Interviewer: The target is a sulfurtransferase TusA family protein from Paracoccaceae.

Target sequence: MLYDHHLDVKGALCPIPVIKAKKVLAKMSNGQRLLVETSDPVAQLDIPHMCQQFGFTLLEVEEVGGGHTFLVQK

Starting minibinder: QKKREKYERIFREMRRILKELREKYGLEEFDESLDSARSEEELLGFILDIILRVEDMDEEPAEIAIKFYREMAEIIREQ

In silico complex, binder last:
Amino acid sequence: MLYDHHLDVKGALCPIPVIKAKKVLAKMSNGQRLLVETSDPVAQLDIPHMCQQFGFTLLEVEEVGGGHTFLVQK
Amino acid sequence: QKKREKYERIFREMRRILKELREKYGLEEFDESLDSARSEEELLGFILDIILRVEDMDEEPAEIAIKFYREMAEIIREQ
Repeated sequence: MLYDHHLDVKGALCPIPVIKAKKVLAKMSNGQRLLVETSDPVAQLDIPHMCQQFGFTLLEVEEVGGGHTFLVQK
Repeated sequence: QKKREKYERIFREMRRILKELREKYGLEEFDESLDSARSEEELLGFILDIILRVEDMDEEPAEIAIKFYREMAEIIREQ
């Protein structure tokens, strides 16, 4: 996967993963991609909701090692 | 019944936090969304919207919102 930034929040519980992802995305340039690695299953609600609310594009969701990764485009 | 009591308490506390945020940051658009929430997932999304909009909230409002977000997330995990 092509991404410009990477955020590893495996082990963090909600809402920490989405808070950190939002902070990283706020500093990114439009069109850049962030790969977010999570282990909390609630991230499957949080990350898509953030994307919908702030107009980010959720390009991919993959199940990896018991958690999920999210590819988010600003 | 326990679920309903938790939901009602969380809803009441979120209304209080919204009032504080409206006065501090002018976030009046959230009132309508809170009144329209009909499910645990919708309320969770609403709580998250508050947290994400005020990333640098002072400790008390942010901590309260995070506390109730986690309580609601546990309700969802039990489903």

Designer: Every structure and outcome here comes from computed predictions rather than measurement.

Interviewer: The first candidate is I51M/Y69W. Binder Ile51 rests against target Pro15 and Ile19, while Tyr69 contacts target Cys14 and Pro15 and hydrogen-bonds to Asp46. What happens?

Designer: It ranks far worse, and the starting design remains the template. The binder can no longer be placed reliably. Tryptophan may be too bulky, or methionine too flexible, but their effects can't be separated.

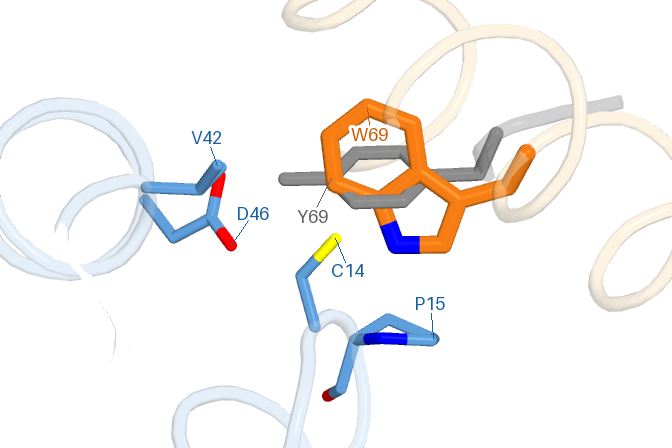
Y69W beside target Cys14, Pro15, Val42 and Asp46, with the old side chain gray, the new one orange and target residues blue. Throughout, dashed lines are the polar contacts of just the one model drawn; the description keeps to bonds found in a majority of the models.

Interviewer: D49S/Y69H changes that tyrosine along with binder Asp49, which hydrogen-bonds to target His49 and touches Gln53. How does it fare?

Designer: The modelled interface improves, so this becomes the template. Ser49 keeps the bond to target His49 and adds a backbone hydrogen bond with Gln53. His69 still meets target Cys14 and Pro15 and bonds to Asp46. Smaller polar side chains may fit more comfortably, though either swap could be responsible.

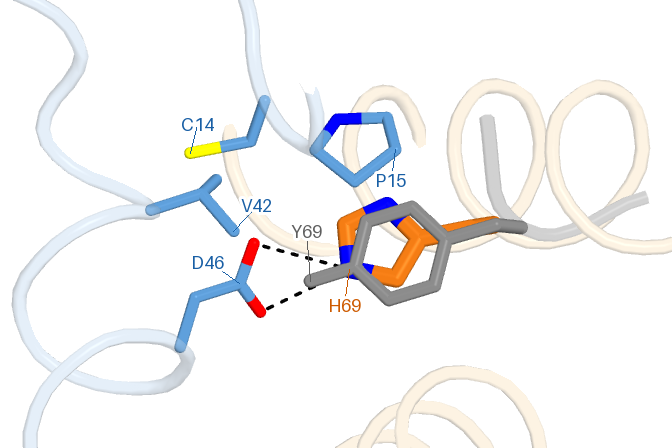
Y69H with target Cys14, Pro15, Val42 and Asp46.

Interviewer: What about E41D/L48F? On the binder's third helix, Glu41 lies against target Leu45, and Leu48 against target Val18, Asp46 and His49.

Designer: That ranks far worse, with no dependable binding arrangement predicted. The phenyl ring might crowd the target, or aspartate might fall short of it. Neither swap is kept.

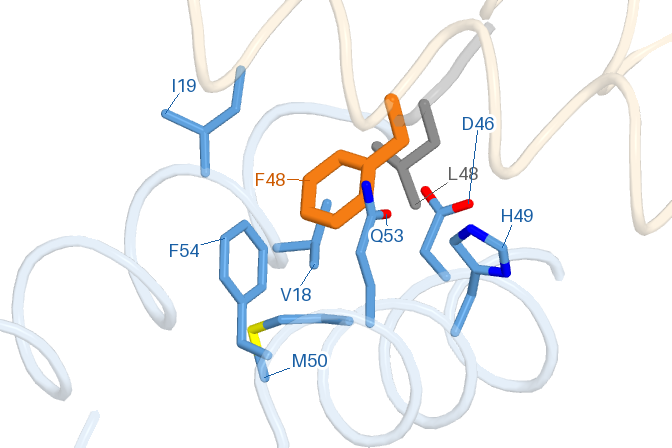
L48F among target Val18, Ile19, Asp46, His49, Met50, Gln53 and Phe54.

Interviewer: And E41L alone, at the binder's contact with target Leu45?

Designer: The modelled interface deteriorates, so glutamate stays. Leu41 still touches target Leu45, and binder Leu52 gains contact with target Val18. Those contacts don't explain the decline.

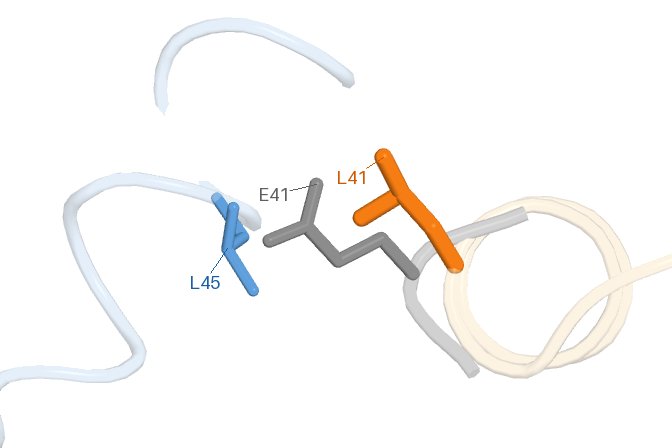
E41L next to target Leu45.

Interviewer: L52A changes a binder leucine that sits among target Ile19, Lys22, Met50 and Phe54. What follows?

Designer: It ranks far worse and is dropped. Alanine still reaches target Lys22 and Phe54, but not Ile19 or Met50, and binder Ser49 loses its hydrogen bonds to target His49 and Gln53. Leucine probably fills this largely hydrophobic hollow in a way that also steadies the preceding helical turn.

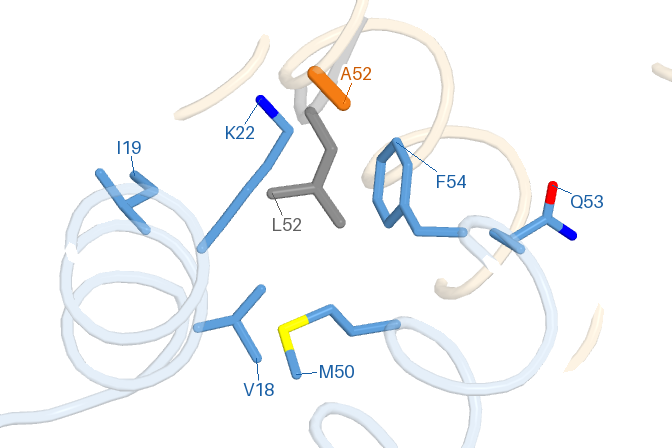
L52A with target Val18, Ile19, Lys22, Met50, Gln53 and Phe54.

Interviewer: L48K puts lysine where binder Leu48 meets target Val18, Asp46 and His49. How does that compare?

Designer: Far worse than the template, and the prediction settles on no clear docking position. Target Asp46 might seem a partner for lysine, but burying a long, charged side chain beside Val18 probably costs more than that pairing could return.

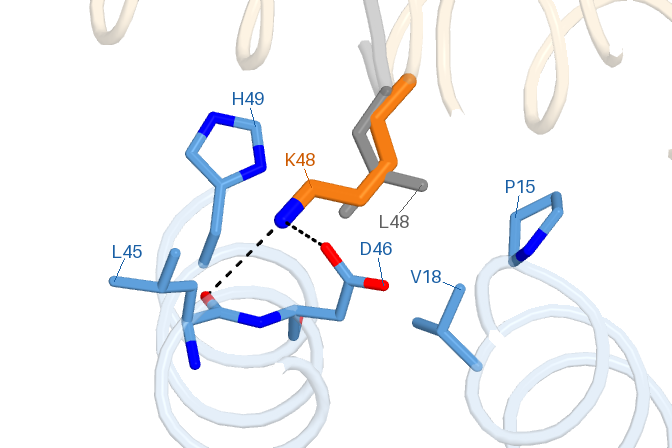
L48K near target Pro15, Val18, Leu45, Asp46 and His49.

Interviewer: Then L48F by itself, facing the same target residues?

Designer: This also ranks far worse, with the binder's placement uncertain. The ring is therefore enough to cause harm without E41D. I infer that the space has a size limit, even for a hydrophobic side chain. Leu48 stays.

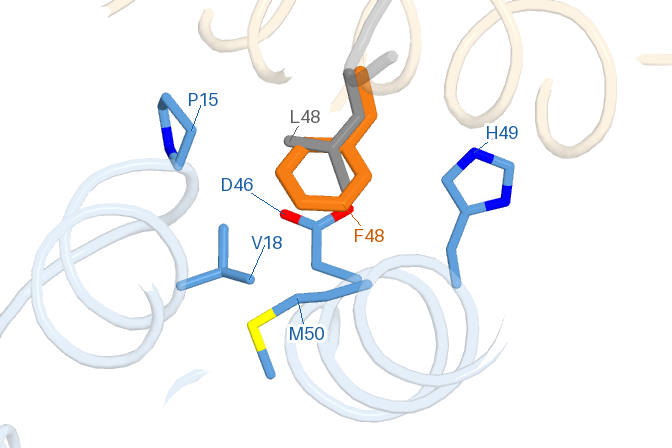
L48F near target Pro15, Val18, Asp46, His49 and Met50.

Interviewer: Binder Ser49 has hydrogen bonds with target His49 and Gln53. What does S49N do?

Designer: The modelled interface deteriorates, and serine is retained. Asparagine bonds to target His49 and leans on both residues, but the backbone bond with Gln53 disappears. That resembles the original aspartate, suggesting that a smaller side chain lets the helix approach closely enough to form it.

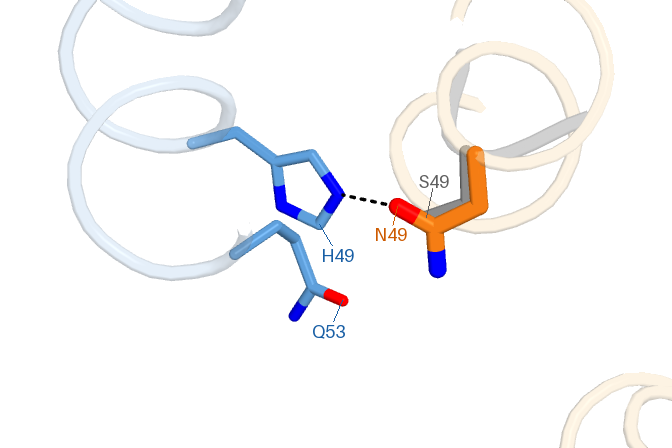
S49N beside target His49 and Gln53.

Interviewer: Take L52I/R77S. Binder Leu52 occupies the hollow by target Ile19 and Phe54. Arg77, on the fourth helix, forms a salt bridge with target Asp40 and touches Val42.

Designer: The pair ranks far worse and yields no trustworthy complex. Isoleucine branches closer to the backbone than leucine and may fit poorly, while serine can't supply the salt bridge. Either could account for the result.

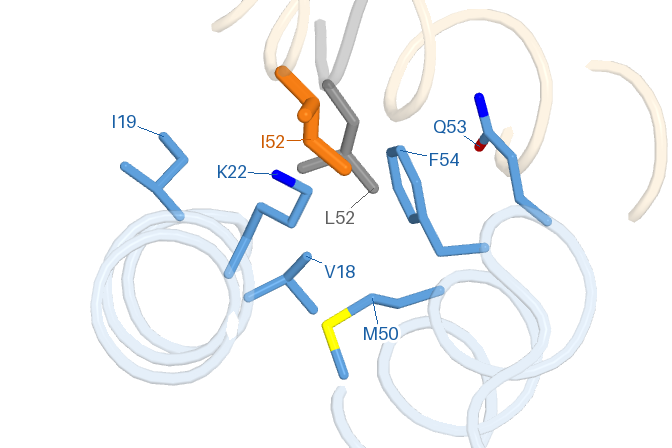
L52I with target Val18, Ile19, Lys22, Met50, Gln53 and Phe54.

Interviewer: How about E41D/I51W, changing the binder's Glu41 contact with target Leu45 and its Ile51 contact with target Pro15 and Ile19?

Designer: The template stands, as this ranks far worse and its docking is unresolved. A large indole could hold the helix away from the target, but with E41D present I can't assign the loss to tryptophan.

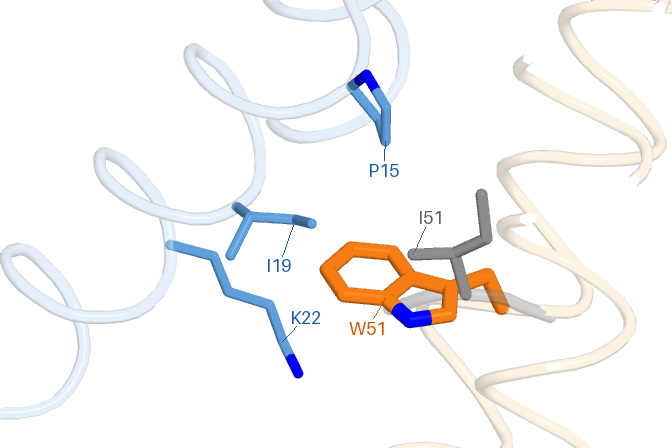
I51W facing target Pro15, Ile19 and Lys22.

Interviewer: H69K replaces the binder histidine that touches target Cys14 and Pro15 and hydrogen-bonds to Asp46. What is the outcome?

Designer: The modelled interface deteriorates sharply, so His69 stays. Lysine makes a salt bridge with target Asp46 and still touches Cys14, but leaves Pro15. Binder Leu44 also loses target Leu45, and binder Leu48 loses target Val18. A compact ring that both covers the proline and offers a hydrogen bond seems more useful here than a charge pair.

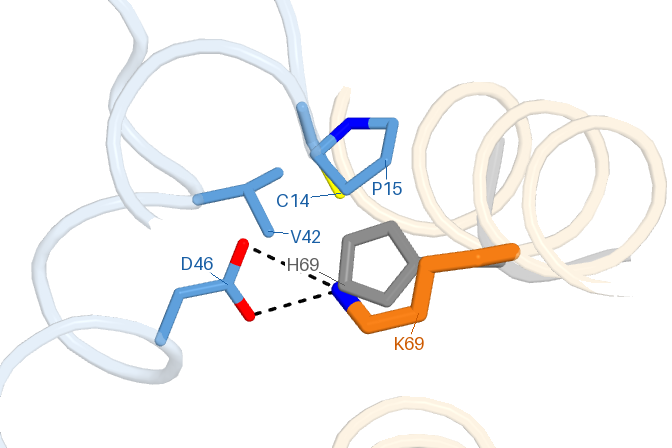
H69K with target Cys14, Pro15, Val42 and Asp46.

Interviewer: And E41D/L52M? Binder Glu41 meets target Leu45, and Leu52 meets target Ile19, Lys22, Met50 and Phe54.

Designer: It ranks far worse, and both swaps are discarded. Asp41 only grazes target Leu45. Met52 keeps target Lys22 and Phe54 but trades Ile19 and Met50 for Val18, and binder Ser49 loses its backbone bond with target Gln53. The echo of L52A hints that leucine's shape matters, although the shortened residue 41 may contribute.

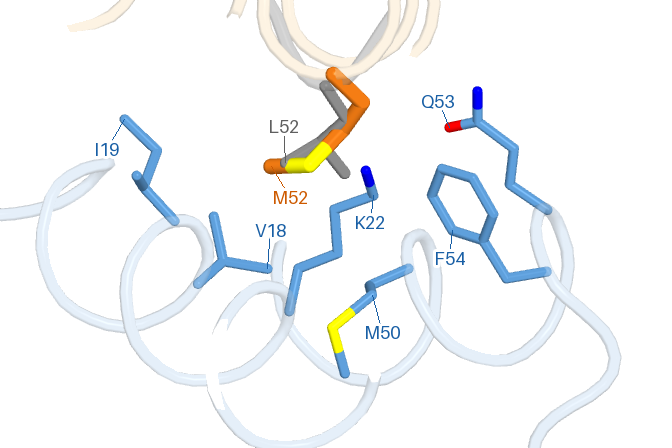
L52M with target Val18, Ile19, Lys22, Met50, Gln53 and Phe54.

Interviewer: In the template, binder Leu44 lies against target Leu45, and Glu55 forms a salt bridge with target Lys22. What comes of L44T/E55D?

Designer: A worse ranking, so neither is adopted. Asp55 preserves the salt bridge and binder Leu52 picks up target Val18, but Thr44 makes no lasting contact. Lost hydrophobic cover for target Leu45 is a plausible cause, though the swaps aren't tested apart.

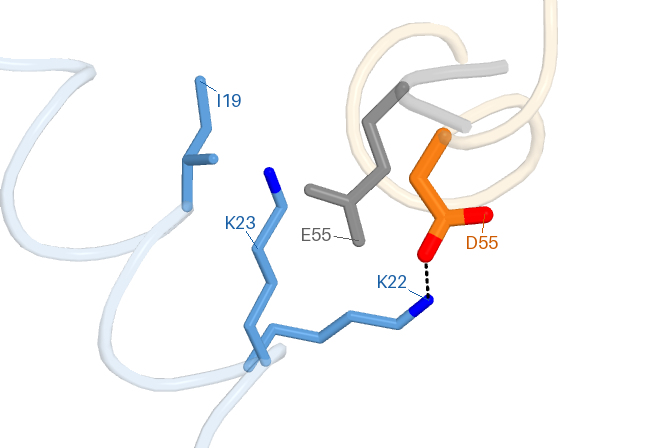
E55D near target Ile19, Lys22 and Lys23.

Interviewer: M57I alters a third-helix binder residue with no persistent target contact. What is its effect?

Designer: It ranks better and becomes the new template. Ile57 doesn't engage the target either, and binder Ile51 even loses contact with target Pro15. The contacts offer no explanation, so an effect on the binder's own packing is only a guess.

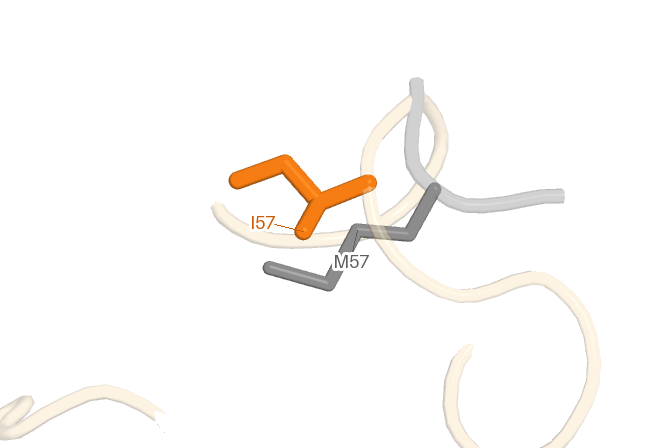
M57I, with no target residue close enough to be drawn.

Interviewer: Now G45L/F68L. Binder Gly45 makes a backbone hydrogen bond with target His49, while Phe68, on the fourth helix, has no regular contact with the target.

Designer: The modelled interface improves, and both swaps join the template. The binder's new Leu45 keeps the backbone bond and adds side-chain contact with the target's Leu45 and His49. Leu68 stays clear of the target. Leucine covers more surface than glycine and favors a helix, which could explain the gain, but F68L may share the credit.

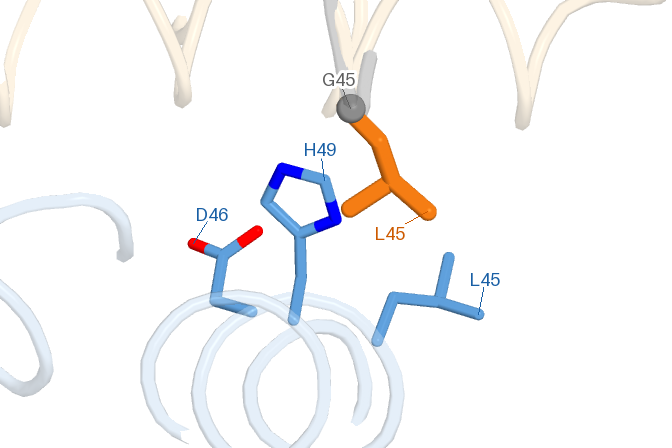
G45L against target Leu45, Asp46 and His49.

Interviewer: What about Y7F? Tyr7 is on the binder's first helix and has no sustained target contact.

Designer: The ranking is essentially unchanged, and the template keeps tyrosine. Phe7 also sits away from the target, so the hydroxyl appears to matter little to the interface.

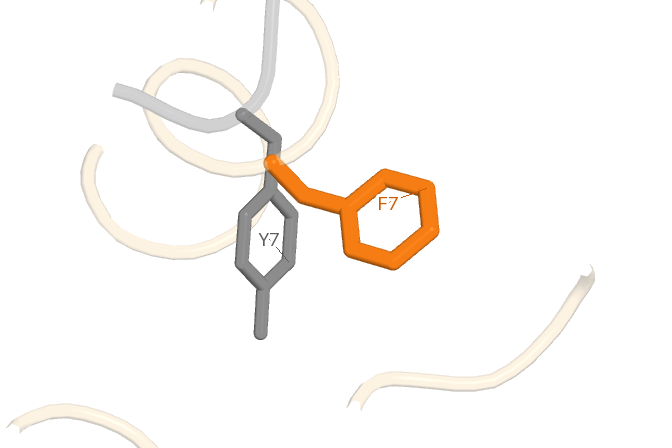
Y7F, with no target residue near enough to be shown.

Interviewer: L48A/I64K changes binder Leu48, against target Val18, Asp46 and His49, and Ile64, which makes no consistent target contact. How does it rank?

Designer: About level with the template, which is retained. Ala48 merely brushes target Asp46, His49 and Gln53, and Lys64 stays out of the interface. Binder Leu52 gains target Val18, and Arg70 bonds to the backbone of target Cys14. Meanwhile, binder Glu55 loses its salt bridge with target Lys22, and Ala73 and Arg77 lose target Val42. These shifts may offset each other. At least alongside I64K, position 48 tolerates a smaller residue.

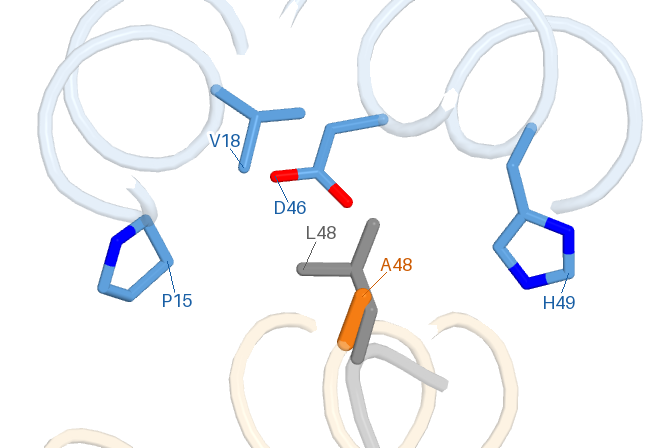
L48A with target Pro15, Val18, Asp46 and His49.

Interviewer: Which design comes out best overall?

Designer: The template carrying G45L/D49S/M57I/F68L/Y69H. It ranks far better than the start, and its interface is predicted with confidence.

Final sequence: QKKREKYERIFREMRRILKELREKYGLEEFDESLDSARSEEELLLFILSIILRVEDIDEEPAEIAIKLHREMAEIIREQ

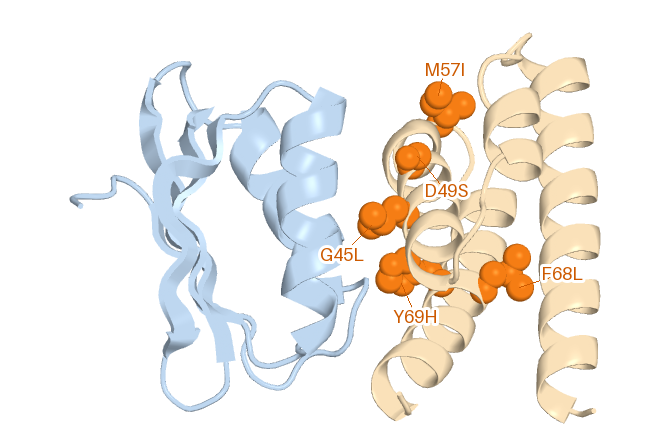
The whole final complex, with the target pale blue, the binder pale orange and side chains that differ from the start as orange spheres.

Interviewer: So what does this target want from a binder?

Designer: The predictions favor closely fitted hydrophobic side chains on the binder's third and fourth helices, bordered by polar contacts. Binder Leu52 fills the hollow formed by target Ile19, Lys22, Met50 and Phe54, and Leu48 fits beside target Val18. Ile51 and Ile66 cover target Pro15 and Ile19. Target Leu45 is met by binder Glu41, Leu44, Leu45 and Ile76, and target Val42 by binder Ala73 and Arg77.

For polar contacts, they favor a small serine at binder position 49, bonding with target His49 and Gln53, and histidine at 69, lying against target Cys14 and Pro15 while bonding to Asp46. In the final model, binder Glu55 pairs with target Lys22 and Lys23, Asp56 with target Lys22, and Arg77 with target Asp40, though no candidate isolates their value. Ile57 helps without a steady contact.

On the binder, the predictions argue against phenylalanine or lysine at 48, alanine at 52, lysine at 69, asparagine at 49 and leucine at 41. Tryptophan at 51 or 69, methionine at 51 or 52, isoleucine at 52, and shorter residues at 41, 44, 55 or 77 fare poorly only in pairs, so those warnings are less certain.